The target was a globin family domain-containing protein from Gordonia hirsuta. Its binding site was a patch of helices and loop where exposed hydrophobic side chains lay among charged ones.

Target sequence: MIAVPLYYAGVTMVDIRQAVLESLARYEESHGDPTRAIYERFYRVHPEAIEELAFDTVLENRMMAGILALLADVADGSIDPGGAVYWVSDHVAWEVSETMIMGMFGAVRDTVREGLGPEWTARMDADWAGLLAALAPAMRDAVSEAGGIVSEG

Starting design, a 90-residue minibinder: GPKYINLTPEDFERAREKIAEFLEEHGLDEEIDVDEAAEVFRGVYEHLKAKNPEGADEAEVRGKFAKRLMLNWGMSEEAAEDLADYVLAN

Predicted starting complex, target first:
């Protein structure tokens, strides 16, 4: 069912970042739910987030389920990056910066990469890099439009 | 002035019951998991209690709990504040 709209909408054969999807599936098969490992890594890089988030495990779980679904949907072409920004204004209202948003996406990638170890492929590396590169300008634009803090470069 | 609270296991059981009552009365009991909302309440309390040996500041518990209800389930600010008030009332 969903594949028919993708065929209809796509004029190229290369918009799907399949190795992202494969890496997420392989991680889950080997390690189960990545949520705790991702937040552990995220908090090492952004310890300032601990005060606002770490005490609310229910929110952590709900947000991570949403983040993983979003990354998968952008990777498989179900949503373009510009459509993936609907939640950004709420996060800016809670003082979340572009750097923290992209830092969370990076924490997902880095957690999956570490968990797969030797099973991490060059194609996974390229597809994840492409995914994050596609998301970055969309997140920057959305944060800027909401009046939030964006990086210079 | 500031009011510090120190909750017992019995107090958390009562908080859960009040959450359940409020959600049912407002037609929210199928949208919001009572056990998750109670865990959010406990997390807020324990976080604030850890920062202040005298107890958790009740106003801060109220405000943070209401904010977490909004963040977790999209409750309106008014409903979230009303639930927080109901849970903290004796």
């Amino acid at each position: 069912m969903i594949a028919v709209p993708l065929y209809y909408a796509g004029v190229t054969m290369v918009d799907i970042r399949q190795a992202v999807l494969e890496s997420l599936a392989r991680y889950e098969e080997s390690h189960g739910d990545p949520t705790r490992a991702i937040y552990e890594r995220f908090y090492r890089v952004h310890p300032e987030a601990i005060e606002e988030l770490a005490f609310d495990t229910v929110l952590e779980n709900r947000m991570m389920a949403g983040i993983l679904a979003l990354l998968a949907d952008v990777a498989d072409g179900s949503i373009d990056p510009g459509g993936a920004v609907y939640w950004v204004s709420d996060h800016v209202a809670w003082e979340v910066s572009e750097t923290m948003i992209m830092g969370m996406f990076g924490a997902v990638r880095d957690t999956v990469r570490e968990g797969l170890g030797p099973e991490w492929t060059a194609r996974m590396d390229a597809d994840w890099a492409g995914l994050l590169a596609a998301l970055a300008p969309a997140m920057r634009d959305a944060v800027s439009e909401a009046g939030g803090i964006v990086s210079e470069g | 002035g500031p009011k510090y609270i120190n909750l017992t296991p019995e107090d958390f059981e009562r908080a859960r019951e009040k959450i359940a009552e409020f959600l049912e009365e407002h037609g929210l009991d199928e949208e919001i998991d009572v056990d998750e909302a109670a865990e959010v309440f406990r997390g807020v309390y324990e976080h604030l209690k850890a920062k202040n040996p005298e107890g958790a500041d009740e106003a801060e518990v109220r405000g943070k709990f209401a904010k977490r209800l909004m963040l977790n389930w999209g409750m309106s600010e008014e409903a979230a504040e009303d639930l927080a008030d109901y849970v903290l009332a004796n």

All structures and binding effects described here were computed, and none was measured. The binder's second helix lay against target F55 and V58 and made polar contacts with E51. Its third helix met target L59 and W94 and the charged E52, D56 and R62. Each design was made from, and compared with, the best so far, called the baseline.

The first design combined H47T and K51R in the second helix. Binder H47 had hydrogen-bonded to target E51 and rested on F55, while binder K51 had formed a salt bridge with the same glutamate. Predicted affinity fell sharply, and no reliable complex emerged. Threonine may have been too short to stand in for histidine, but the two effects could not be separated.

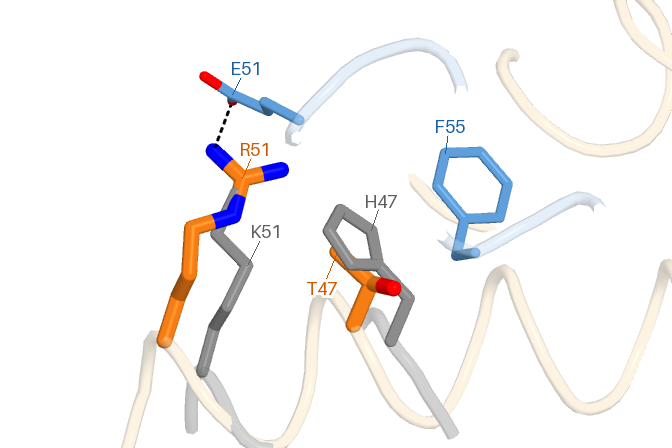
H47T and K51R beside target E51 and F55, with old side chains in gray, new ones in orange and target residues in blue. In every panel, a dashed line is a polar contact in that particular model; the text goes by what most predictions agree on, which may be fewer bonds.

W73V replaced a third-helix tryptophan that lay against target V58 and R62. Predicted binding was greatly reduced, and the binder could not be placed with confidence. A small, branched valine probably could not cover the surface that the broad ring had covered.

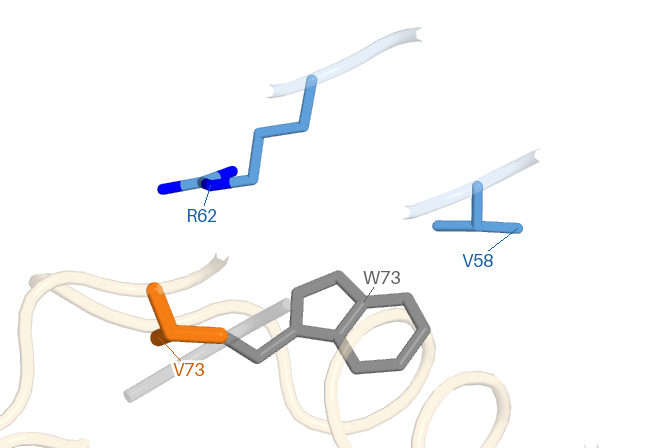
W73V with target V58 and R62.

R68K and L71I came next. Binder R68 had formed salt bridges with target E52 and D56, hydrogen-bonded to the E52 backbone and packed against F55 and D56. Binder L71 had touched target L59 and W94. The modelled interface deteriorated markedly. Lysine kept most of arginine's contacts but lost the bridge to E52, which binder K64 picked up, and isoleucine kept leucine's partners. These modest shifts did not readily explain so large a loss.

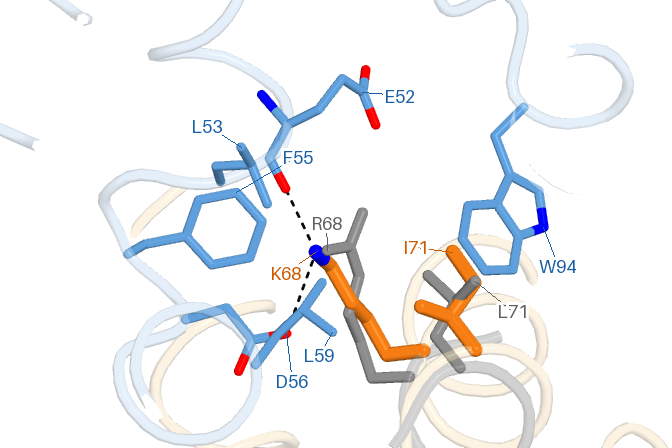
R68K and L71I among target E52, F55, D56, L59 and W94.

E39L put leucine in place of a second-helix glutamate that touched target V58. The replacement was predicted to impair binding severely, leaving no dependable binding mode. Although leucine would seem a natural partner for valine, this position may have needed a polar group.

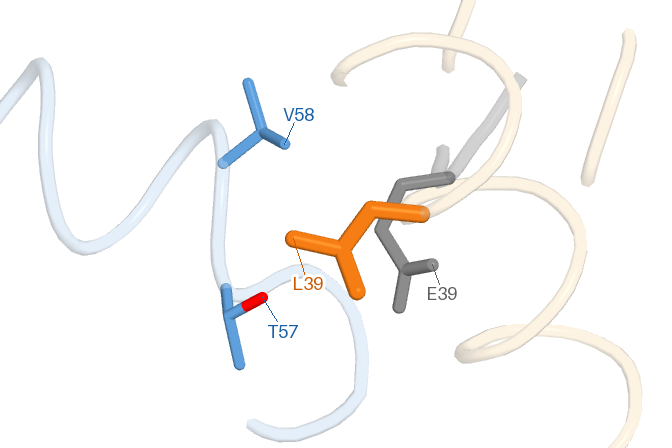
E39L near target T57 and V58.

Another design paired N72F with W73S. Binder N72 had hydrogen-bonded to target D56 and the L59 backbone, touched L59 and R62, and bonded to R62 through its own backbone. Its neighbour W73 had covered target V58 and R62. Predicted affinity fell. Phenylalanine settled against V58 and R62 and kept the backbone bond, while serine made no lasting contact. The new ring apparently could not make up for losing both the tryptophan and asparagine's side-chain hydrogen bonds.

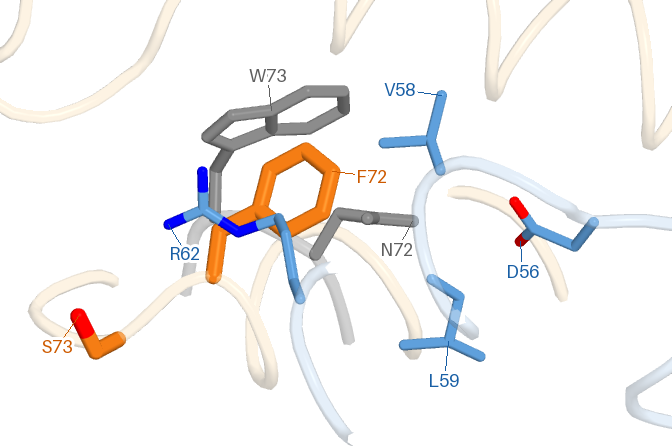
N72F and W73S with target D56, V58, L59 and R62.

E36K and K51W altered opposite ends of the second helix, where E36 had touched target V58 and K51 had paired with target E51. Predicted binding was much reduced, and the model gave no trustworthy arrangement of the chains. A charge reversal near target R62 or the loss of the salt bridge could have been responsible.

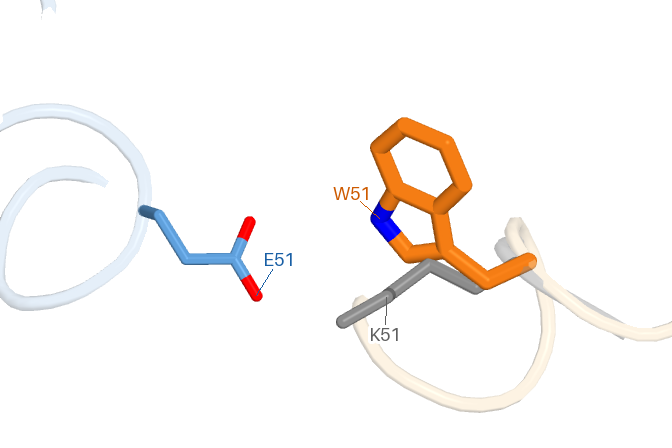
K51W near target E51, with the variant laid onto the earlier design's pose.

R16H and R68H exchanged two arginines for histidines. Binder R16, in the first helix, had no stable target contact, whereas R68 engaged target E52, F55 and D56. Predicted affinity rose, and both replacements entered the baseline. H16 made no stable contact either. H68 kept the packing and the bond to the E52 backbone, trading the salt bridges for a hydrogen bond to D56. Binder V40 now touched target D56, and K64 paired with target E52. The compact ring plausibly fitted better against the target's loop, although a contribution from R16H could not be excluded.

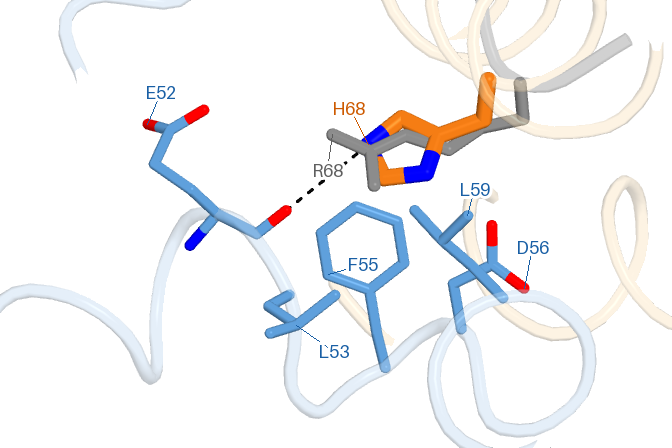
R68H among target E52, L53, F55, D56 and L59.

H68Q and N72E then changed two binder residues that hydrogen-bonded to target D56, the first also contacting E52 and F55, the second L59 and R62. The modelled interface deteriorated. Glutamine still bonded to D56 but lost the E52 backbone. Glutamate gained a salt bridge with R62 but brought its negative charge close to D56, and repulsion may have outweighed the gain. Several other contacts disappeared, including a hydrogen bond from binder E39 to target T57.

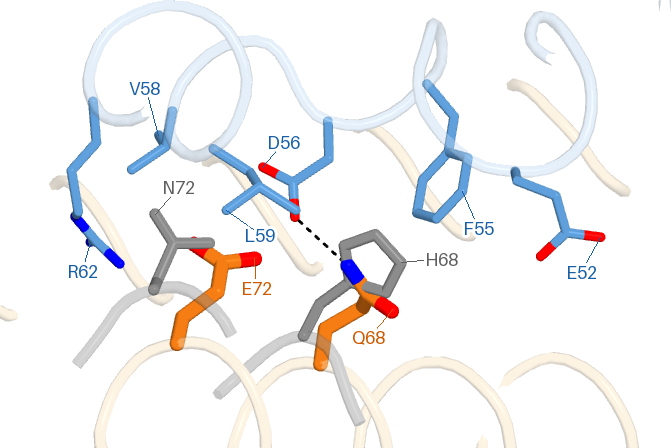
H68Q and N72E with target E52, F55, D56, L59 and R62.

V44A shortened a second-helix side chain that rested on target F55. Predicted binding was reduced. Alanine still reached the ring, but presumably buried less of it.

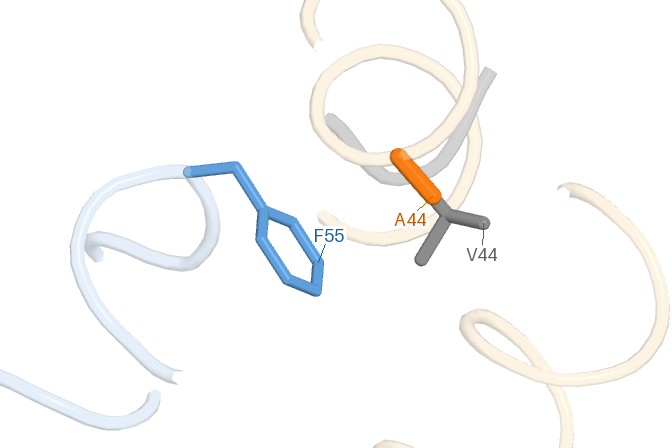
V44A beside target F55.

L48S replaced a second-helix leucine that had no persistent contact with the target. The modelled interface improved, and this design became the baseline. Serine did not engage the target either. Elsewhere, binder N72 lost its backbone bond to target R62, and binder E60 came near the similarly charged target E51. These contacts did not explain the gain, which may have been indirect.

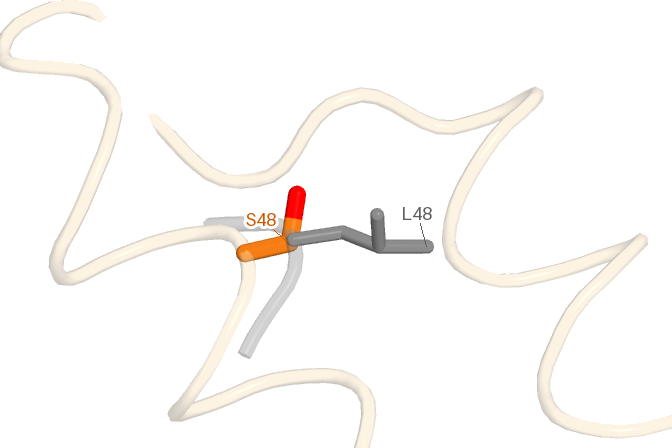
L48S, with no target residue close enough to be drawn.

K64F removed a third-helix lysine that, in this baseline, lay against target E51 and F55 and formed a salt bridge with E51. The replacement was predicted to impair binding. Phenylalanine touched only F55. Losing the charge pair probably cost more than was recovered by new contacts from binder H47 to the target E51 backbone and from N72 and W73 to target R62.

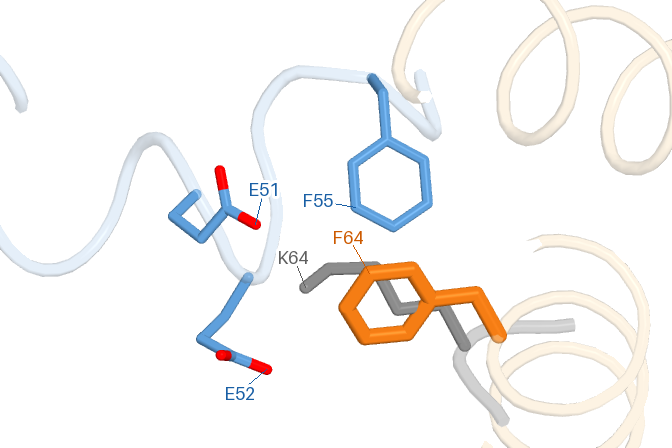
K64F near target E51, E52 and F55.

W73Y exchanged the binder's tryptophan, now touching only target V58, for tyrosine. Predicted binding was essentially unchanged, and the baseline was kept. Tyrosine leaned on target R62 instead, suggesting that another aromatic ring could offer comparable packing.

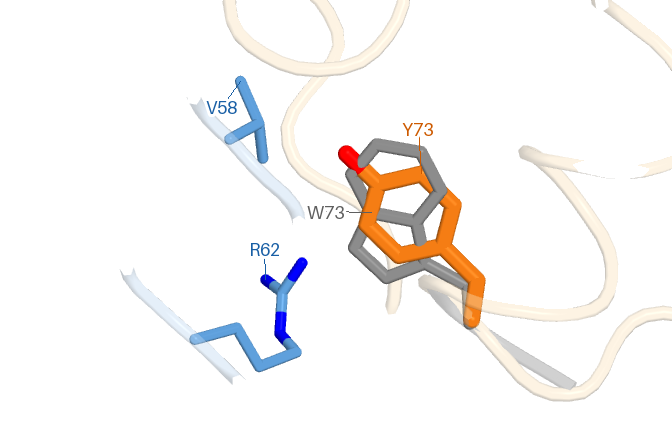
W73Y with target V58 and R62.

V40A and W73I reduced the size of two binder residues that contacted target V58, with V40 also touching D56. Predicted affinity dropped steeply, and no credible complex was obtained. Thinning the cover around V58 was a likely cause, though neither replacement was tested alone.

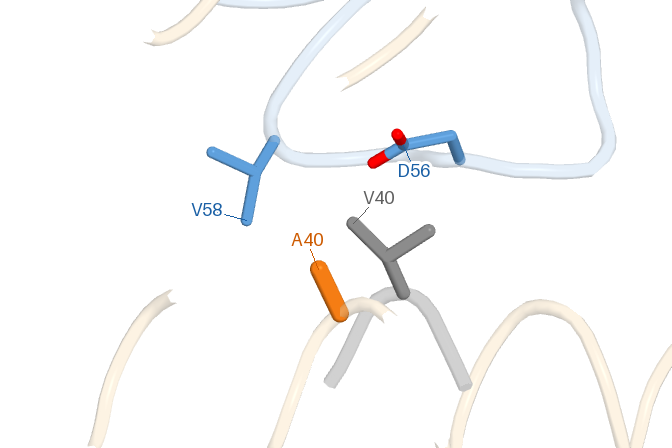
V40A beside target D56 and V58.

E30D and H47F were made together. Binder E30 sat in a loop without steady target contact, while H47 hydrogen-bonded to target E51 and packed against E51 and F55. Predicted affinity stayed about level, so neither was carried forward. D30 remained uninvolved, and F47 lay against target I50, E51 and F55. Broader packing may have offset the lost hydrogen bond.

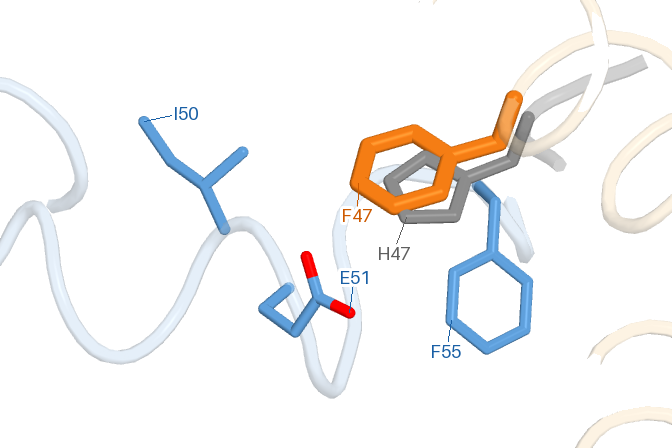
H47F with target I50, E51 and F55.

W73F placed a smaller ring where the binder's tryptophan met target V58. Predicted binding was about the same, and tryptophan was retained. Phenylalanine only grazed target R62, so direct contacts did not fully explain why it served as well.

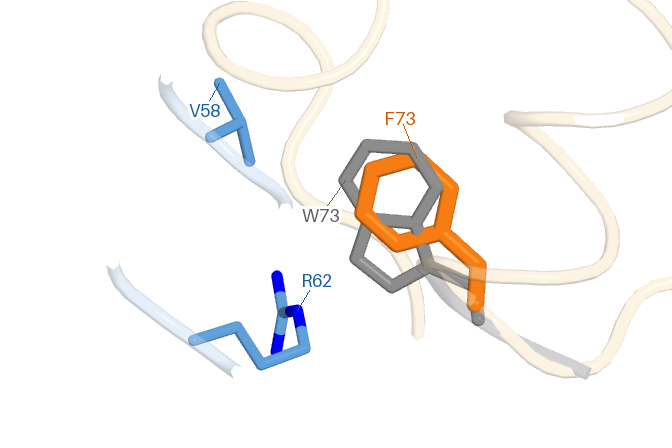
W73F near target V58 and R62.

The best design carried R16H, L48S and R68H, and its predicted binding was greatly improved over the start.

Final sequence: GPKYINLTPEDFERAHEKIAEFLEEHGLDEEIDVDEAAEVFRGVYEHSKAKNPEGADEAEVRGKFAKHLMLNWGMSEEAAEDLADYVLAN

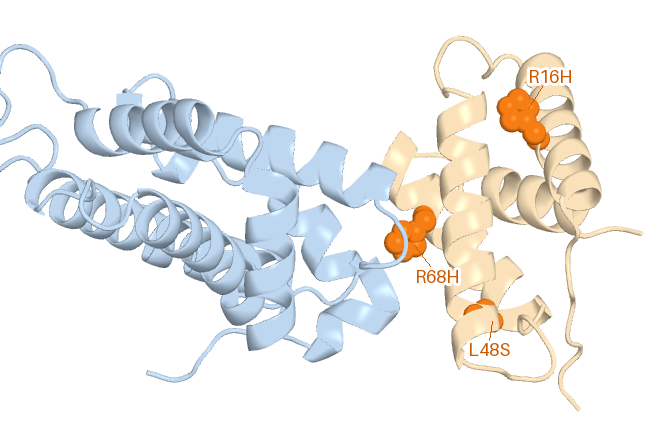
The whole final complex, with the target in pale blue, the binder in pale orange and side chains that differ from the start as orange spheres.

Overall, the predictions favored a binder that covered the target's exposed hydrophobic residues and gave their charged neighbours suitable partners. Binder V44 and a ring at position 47, histidine or phenylalanine, covered target F55. Binder E36, E39, V40 and W73 surrounded target V58, with E39 also hydrogen-bonding to T57 and E36 pairing with R62. Position 73 accepted tryptophan, tyrosine or phenylalanine. Binder L71 lay on target L59 and W94.

Among the polar contacts, the favored design set binder K51 and K64 against target E51, and K67 against E52. Histidine at position 68 and asparagine at 72 each hydrogen-bonded to both target D56 and the nearby backbone, although these positions were varied only alongside others. The predictions argued against trimming the packing side chains, as in V44A and W73V, against hydrophobic replacements for E39 or K64 and, less certainly, against placing a negative charge beside target D56.